# A nanobody against an archaeal cupin protein

The target, a cupin domain-containing protein from Archaea: MSVRIRKLAEEPGEQVTEEGFSGVNNVWVVQKRDEMGPFSSRIFRIEPGGHTDLHSHDREHIAVVIRGTCRVEGNGAVEDVREGSIIAVGKGVNHRFTNTGQKRIALLIMNFFQAPSE

The starting nanobody: EVQLVESGGGLVQAGGSLRLSCVASGITRLSPFMAWYRQPPGNERDWVATIDRLGTYYADSVKGRFTVSRDNAKNTLYLQMNSLEPEDTATYYCWDFGRNIWGQGTLVTVSS

The two are predicted to dock like this:
């Protein structure tokens, strides 16, 4: 098995066109259909004034701010979190990430799906 | 096929005003998220303003002086630039985020 290297700056990504998203580009790091099992990961690149959908889901995920400062809304709170912050979002928690700054930001999103019970 | 064409640039004295237009052709509507960027001579492209469904957003350097707006019936995005300063000298581009297309740019030169 070789070492495989991808450079984020060279990834074109895909513009997220789903309703509720604005100014968000997606780069898949690991897709759920990949051989990695119950895990997926992507990078959101969010333009100034852009935001993700306000939503919840039935899985936990972790977001890491890898570039810039991100506004996080959730659980009745609003927080501005800077580069290097780790955001844990529980099942059923409504949340939204917003770029209130002047430069593109990037978030690493890690999704963990429940393994089947034995 | 969608093309974006900027116009309204030119030479203006400091303190003056210009209105830039960005007209889309080849399809029926601009994307909900539209932006203006500018590239000063010898520099990278900088964000200026965004308009989306929630509102308008501005870089600190232009806030209070520039206004972004749109006319969906004309498939046109506007940038009203007031109180222009020499530092506003740049080529101005419009960007349709959803389609990921840029216009060719219009040059604004602000003399002292």
């Amino acid at each position: 098995m070789s070492v495989r290297i991808r450079k984020l700056a060279e990834e074109p990504g895909e513009q997220v066109t789903e309703e509720g998203f604005s100014g968000v580009n997606n780069v898949w790091v690991v897709q759920k259909r990949d051989e990695m099992g119950p895990f997926s990961s992507r990078i959101f690149r969010i333009e100034p004034g852009g935001h993700t959908d306000l939503h919840s889901h039935d899985r936990e995920h972790i977001a890491v701010v890898i570039r810039g400062t991100c506004r996080v809304e959730g659980n009745g709170a609003v927080e501005d979190v800077r580069e290097g912050s780790i955001i844990a979002v529980g099942k059923g928690v409504n949340h939204r990430f917003t770029n209130t700054g002047q430069k593109r930001i990037a978030l690493l999103i890690m999704n963990f799906f429940q393994a089947p019970s034995e | 096929e969608v093309q974006l064409v900027e116009s309204g640039g030119g030479l203006v004295q400091a303190g003056g005003s210009l209105r830039l237009s960005c007209v889309a052709s080849g399809i029926t509507r601009l994307s909900p998220f539209m932006a203006w960027y500018r590239q000063p001579p010898g520099n990278e492209r900088d964000w200026v303003a965004t308009i989306d469904r929630l509102g308008t957003y501005y870089a600190d350097s232009v806030k209070g002086r520039f206004t972004v707006s749109r006319d969906n019936a004309k498939n046109t995005l506007y940038l009203q630039m007031n109180s222009l300063e020499p530092e506003d000298t740049a080529t101005y581009y419009c960007w349709d985020f959803g389609r990921n297309i840029w216009g060719q740019g219009t040059l604004v030169t602000v003399s002292s």

The target site consists of strand residues Val24 and Asn25 and loop residues Gln15 to Thr17, Phe21 to Gly23, Glu47 to His51, Gly101, Gln102 and Arg104. Numbering is sequential along each chain, without an antibody scheme.

All structures and binding effects here are inferred by computation rather than observed. Each trial mutates the nanobody and is compared with the parent sequence, the best design so far. The starting design cannot be placed reliably on the target, so its contacts are unknown.

## The three CDR loops

If Asp52Lys and Tyr57Phe in CDR2 are combined with Phe97Leu in CDR3, is the result a stronger or weaker binder?

Prediction: Weaker. The placement stays uncertain, and no single mutation can be blamed.

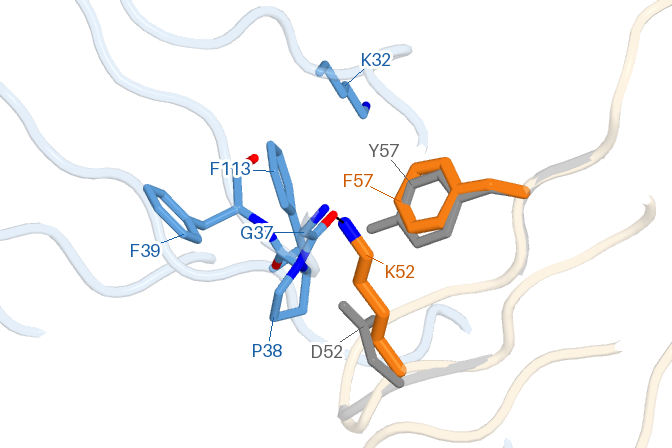
Asp52Lys and Tyr57Phe with target Lys32, Gly37, Pro38, Phe39 and Phe113, the old binder laid onto the new pose (old side chains gray, new orange, target blue). Each close-up shows one of several predicted models, with close polar atoms joined by dashes; the description keeps to bonds found in a majority of the models.

What does Phe97Tyr, which adds a hydroxyl to the CDR3 ring, do to binding?

Prediction: It weakens binding. Neither version docks convincingly, so contacts cannot explain why.

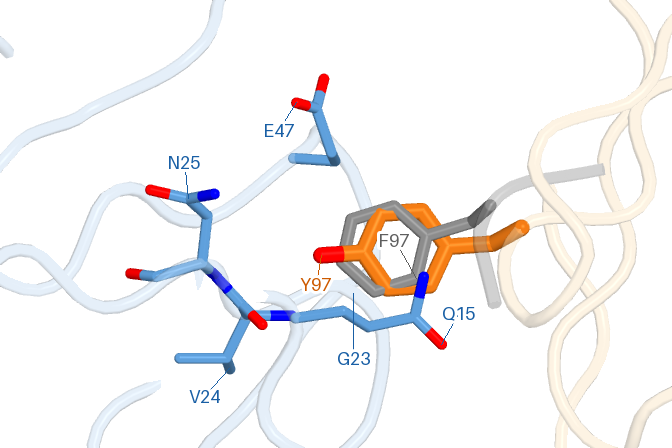
Phe97Tyr with target Gln15, Gly23, Val24, Asn25 and Glu47.

Is Phe33Thr, which puts a small polar side chain in CDR1, a help, a hindrance or neither?

Prediction: A hindrance. There is still no dependable model of the complex to interpret.

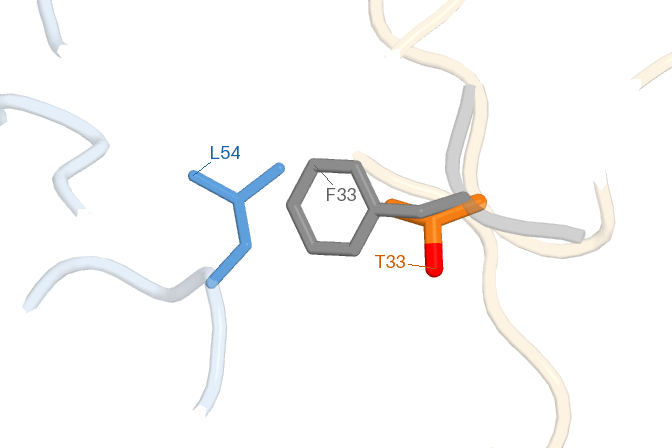
Phe33Thr with target Leu54, the old binder laid onto the new pose.

Does binding rise after Phe97Trp enlarges the CDR3 ring?

Prediction: No, it falls. The nanobody again finds no clear position.

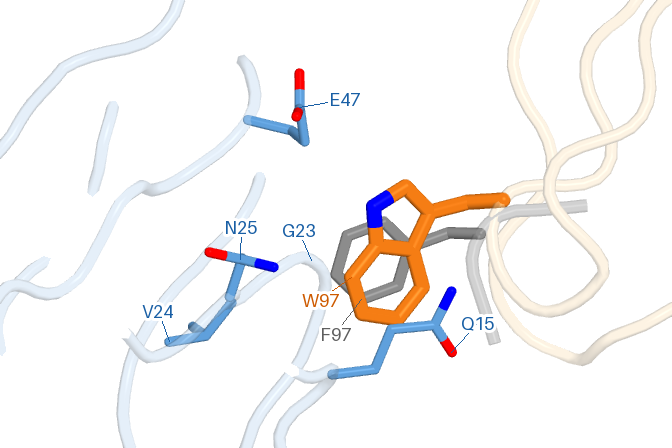
Phe97Trp with target Gln15, Gly23, Val24, Asn25 and Glu47.

Would you keep or drop Phe97Ser, which removes that ring altogether?

Prediction: Drop it; binding suffers. The docking remains unresolved, and the starting design is still the parent sequence.

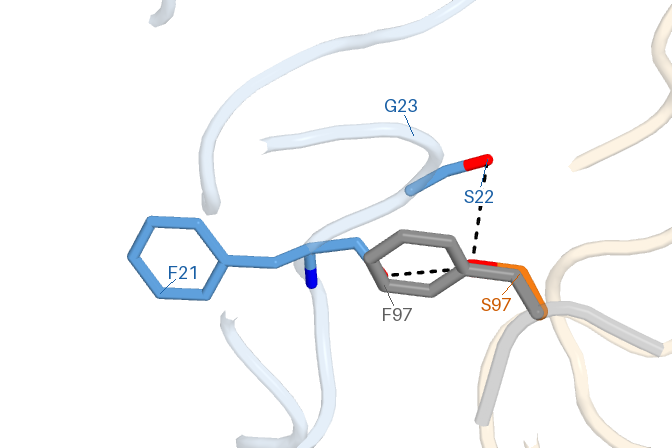
Phe97Ser with target Phe21, Ser22 and Gly23, the old binder laid onto the new pose.

If Tyr57Phe is made alone, removing a hydroxyl from CDR2, is the binder stronger or weaker?

Prediction: Much stronger, and the mutation is carried forward. A well-defined complex appears, with Phe57 resting on target Gly49. Glycine leaves its backbone exposed to a flat ring, and the hydroxyl may have been awkward to accommodate there. In the first trial, one or both companion mutations presumably masked this benefit.

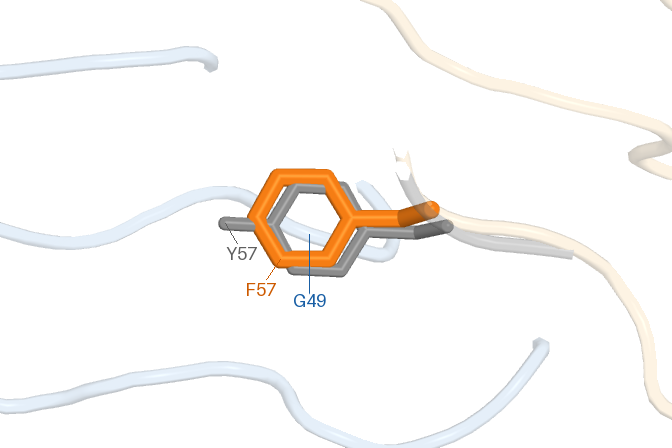
Tyr57Phe with target Gly49.

## Around target Ser22 and Gly23

Binder Phe33 now lies against target Ser22, Gly23 and Glu47. What does Phe33His do to binding?

Prediction: It weakens binding sharply, and the placement becomes uncertain again. In this parent sequence, a smaller, more polar ring apparently cannot replace the phenyl packing.

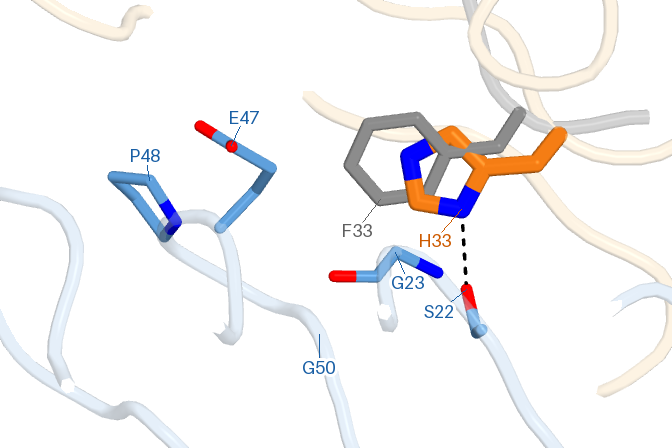
Phe33His with target Ser22, Gly23, Glu47, Pro48 and Gly50.

Binder Asp52 hydrogen-bonds to target Ser22. What is your verdict on Asp52Asn: help, hindrance or neither?

Prediction: A help, and it joins the parent sequence. Asn52 keeps that bond and adds one to the backbone of target Gly49. The likely reason is that an amide, much the same size as a carboxylate, can donate hydrogen bonds as well as accept them.

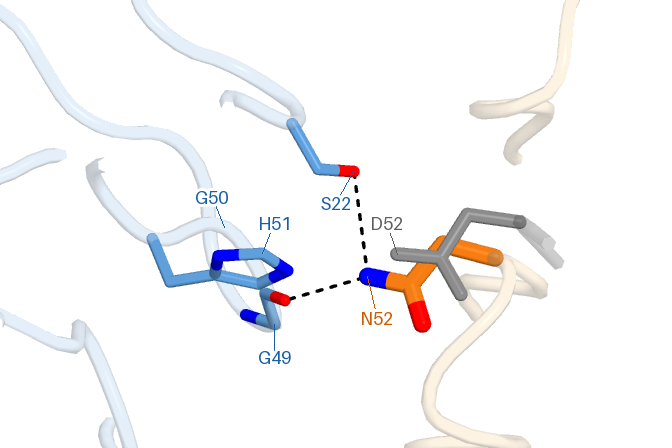
Asp52Asn with target Ser22, Gly49, Gly50 and His51.

Binder Phe97 sits against target Gln15, Gly23, Val24 and Glu47, and its backbone hydrogen-bonds to Gln15. Does binding rise after Phe97Ser in this setting?

Prediction: No, it falls steeply, leaving no trustworthy arrangement. Serine can offer the same backbone bond, so the missing ring is the probable cause.

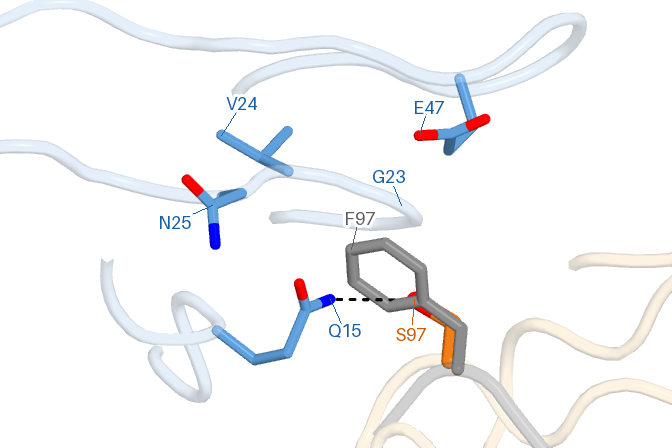
Phe97Ser with target Gln15, Gly23, Val24, Asn25 and Glu47.

Binder Asn52 bridges target Ser22 and the Gly49 backbone. Would you keep or drop Asn52Trp?

Prediction: Drop it; binding suffers badly, and the complex loses definition. The indole is probably too bulky to reproduce two short polar links.

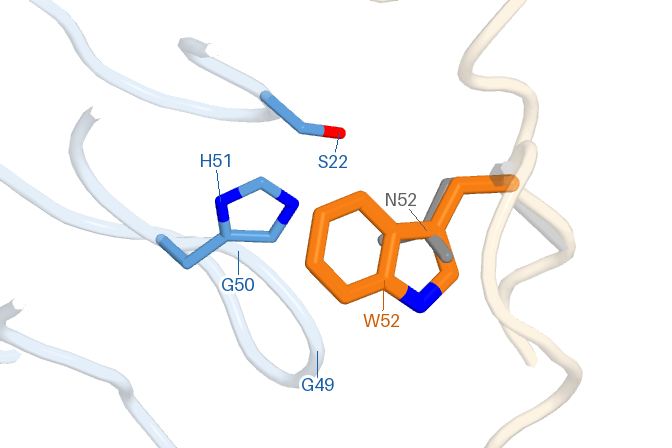
Asn52Trp with target Ser22, Gly49, Gly50 and His51, overlaid on the earlier design's pose.

If Phe97Leu puts an aliphatic side chain where the ring meets target Gln15, Gly23, Val24 and Glu47, is the binder stronger or weaker?

Prediction: Much weaker, with no settled placement. Hydrophobicity alone seems insufficient, perhaps because branched leucine cannot cover the surface as a flat ring does.

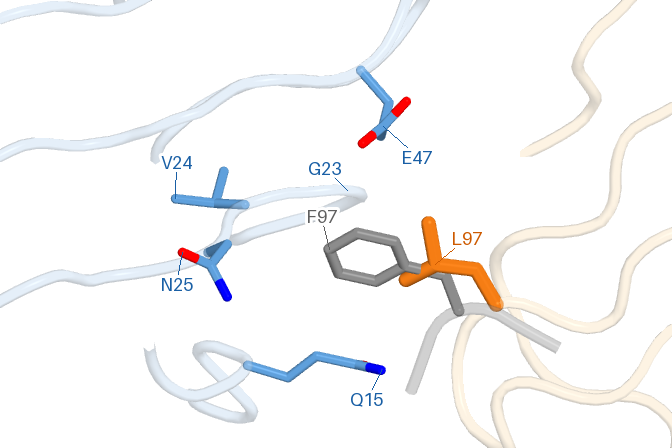
Phe97Leu with target Gln15, Gly23, Val24, Asn25 and Glu47.

What does Asn52Phe do to binding, replacing the amide bonded to target Ser22 and Gly49?

Prediction: It weakens binding greatly, and the docking becomes unreliable. A phenyl ring can form neither hydrogen bond. Together with the tryptophan result, this suggests a place for a compact polar group.

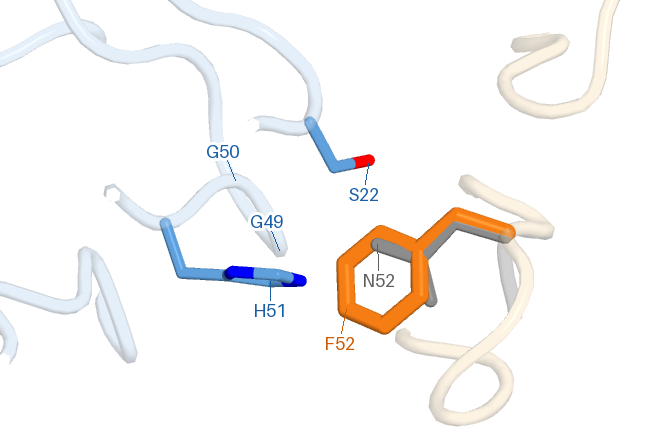
Asn52Phe with target Ser22, Gly49, Gly50 and His51, overlaid on the earlier design's pose.

## CDR1 and the neighboring loops

In the current parent sequence, Phe33 touches target Ser22, Gly23, Glu47 and Gly50. Is Phe33Asn a help, a hindrance or neither?

Prediction: A major hindrance. The nanobody can no longer be positioned with confidence, possibly because a small amide gives up too much of the ring's packing.

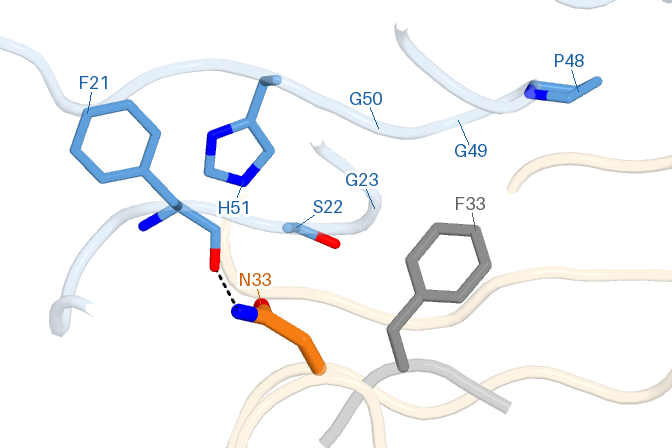
Phe33Asn with target Phe21, Ser22, Gly23 and Pro48 to His51.

Does binding rise after Phe33Trp presents a larger ring to those same target residues?

Prediction: No, it falls a long way, and no clear complex forms in the model. The space between the two target loops may be too narrow for a double ring.

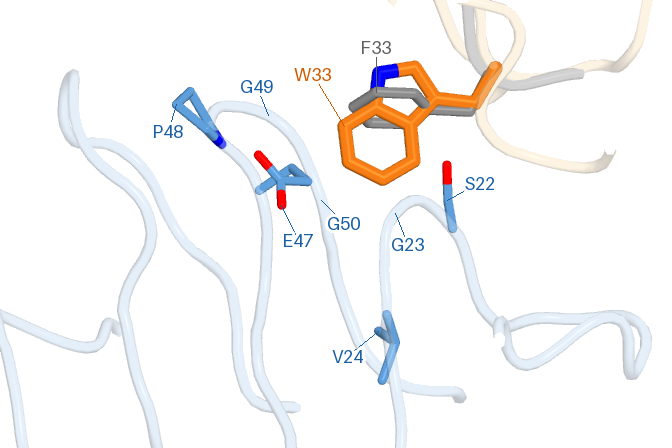
Phe33Trp with target Ser22 to Val24 and Glu47 to Gly50, overlaid on the earlier design's pose.

Binder Arg29 in CDR1 has no lasting target contact, Leu54 in CDR2 leans on target His51, and Gly98 in CDR3 only grazes target Gln15 and Thr17. Would you keep or drop Arg29Ser, Leu54Val and Gly98His together?

Prediction: Keep them; binding improves, and all three carry forward. Ser29 still has no regular partner, Val54 retains the contact with target His51, and His98 settles against target Thr17. That added packing is a plausible contributor, but no trial separates the three mutations.

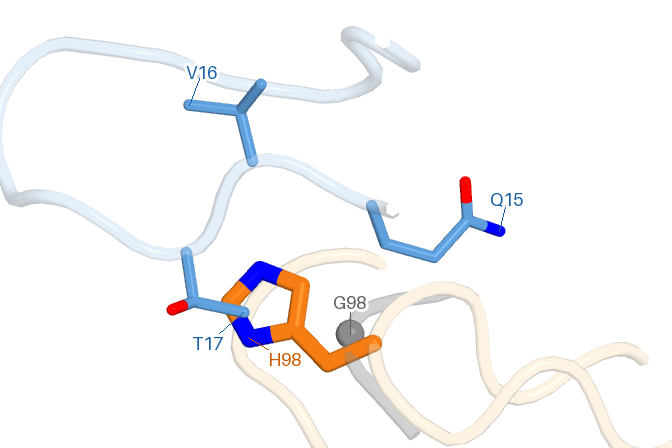
Gly98His with target Gln15, Val16 and Thr17.

Binder Phe33 contacts target Ser22, Gly23 and Glu47. If Phe33His is made in this updated parent sequence, is the binder stronger or weaker?

Prediction: Stronger, and it is retained. His33 still packs against target Ser22 and Gly23, and now hydrogen-bonds to Ser22 and the Gly23 backbone, though it no longer rests on Glu47. Imidazole seems to suit this spot by combining flatness with polar nitrogens.

The same mutation was strongly unfavorable earlier. Asp52Asn, Arg29Ser, Leu54Val and Gly98His have arrived since, so its value appears to depend on context. Asn52 shares target Ser22 with it and is a plausible influence, but that is untested.

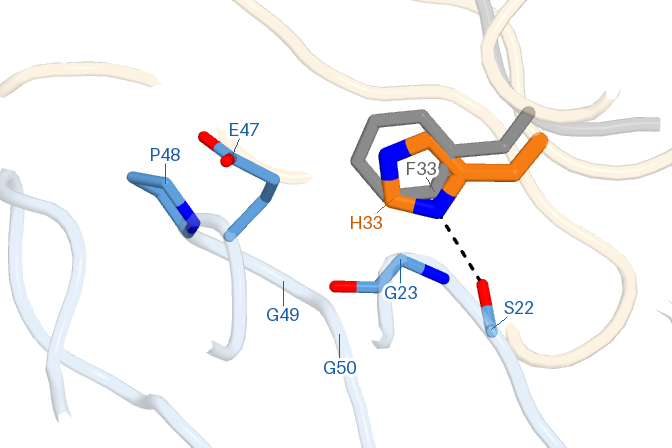
Phe33His with target Ser22, Gly23 and Glu47 to Gly50.

Binder His33 both packs against and hydrogen-bonds to target Ser22 and Gly23. What does His33Arg do to binding?

Prediction: It weakens binding severely, and the placement turns doubtful. Arginine can donate hydrogen bonds, but its long, charged side chain probably overshoots these nearby partners.

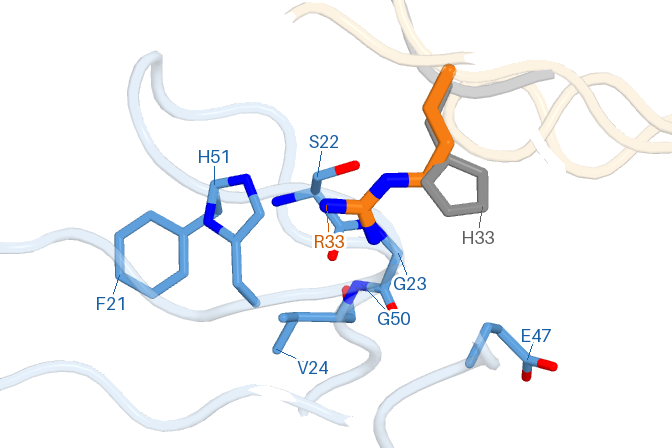
His33Arg with target Phe21 to Val24, Glu47, Gly50 and His51, overlaid on the earlier design's pose.

## CDR3 at the target strand

Binder Phe97 still covers target Gln15, Gly23, Val24 and Glu47, with its backbone bonded to Gln15. Is Phe97Tyr now a help, a hindrance or neither?

Prediction: A major hindrance. Tyr97 packs against the same residues and gains hydrogen bonds to the backbone of target Val24 and Asn25. However, the backbone bond to target Gln15 disappears, as does a bond between binder Tyr37 and target Glu47. Making room for the hydroxyl may shift the interface at a cost greater than the new bonds repay.

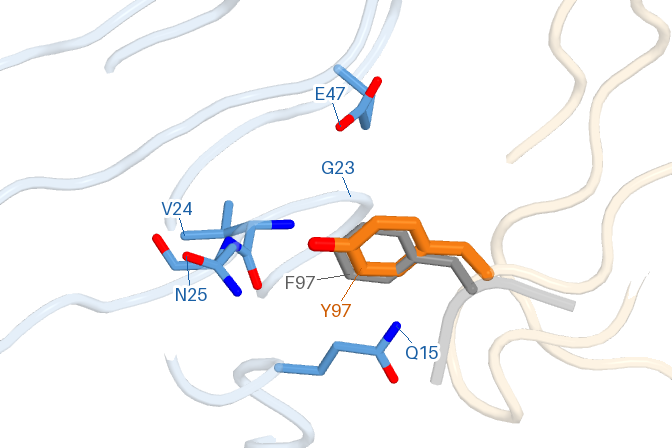
Phe97Tyr with target Gln15, Gly23, Val24, Asn25 and Glu47.

## The interface as a whole

The best design overall is: EVQLVESGGGLVQAGGSLRLSCVASGITSLSPHMAWYRQPPGNERDWVATINRVGTFYADSVKGRFTVSRDNAKNTLYLQMNSLEPEDTATYYCWDFHRNIWGQGTLVTVSS

It carries Arg29Ser, Phe33His, Asp52Asn, Leu54Val, Tyr57Phe and Gly98His. It is predicted to bind far better than the start, with a confidently modelled interface.

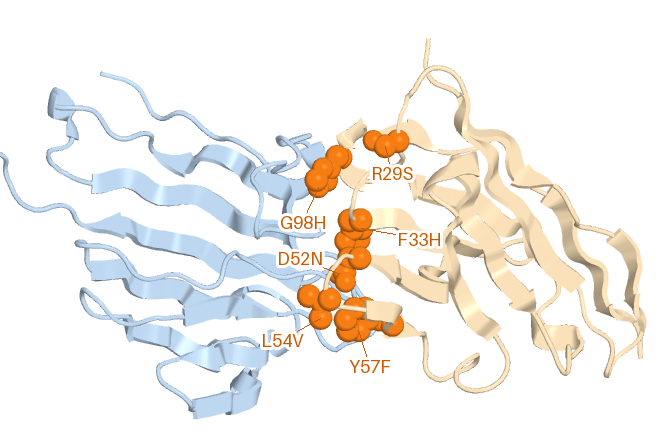
The whole final complex, target pale blue and binder pale orange, with side chains that differ from the start as orange spheres.

The predictions favor flat rings and compact hydrogen-bonding groups against this target's glycine-rich loops. Phenylalanine is preferred at binder position 57, over target Gly49, and at 97, over target Gln15, Gly23, Val24 and Glu47. Asparagine at 52 links target Ser22 to the Gly49 backbone. Position 33 favors a single ring, with histidine ahead of phenylalanine only once the other retained mutations are present.

Val54 and His98 add modelled packing on target His51 and Thr17, though their individual value is unknown. Several unmutated binder residues complete the interface. Tyr37 bonds to target Glu47 and Trp95 rests on it, while Thr50 bonds to the target Pro48 backbone. Trp47 lies against target Pro48 and Gln102, Asp60 bonds to target Gln102, and Asn100 touches target Gln15.

The predictions argue against bulky aromatics at binder position 52, against threonine, asparagine, tryptophan or arginine at 33, and against serine, leucine or tryptophan at 97. They also disfavor adding a hydroxyl to the ring at 57 or 97, even when, as at 97, it brings new hydrogen bonds.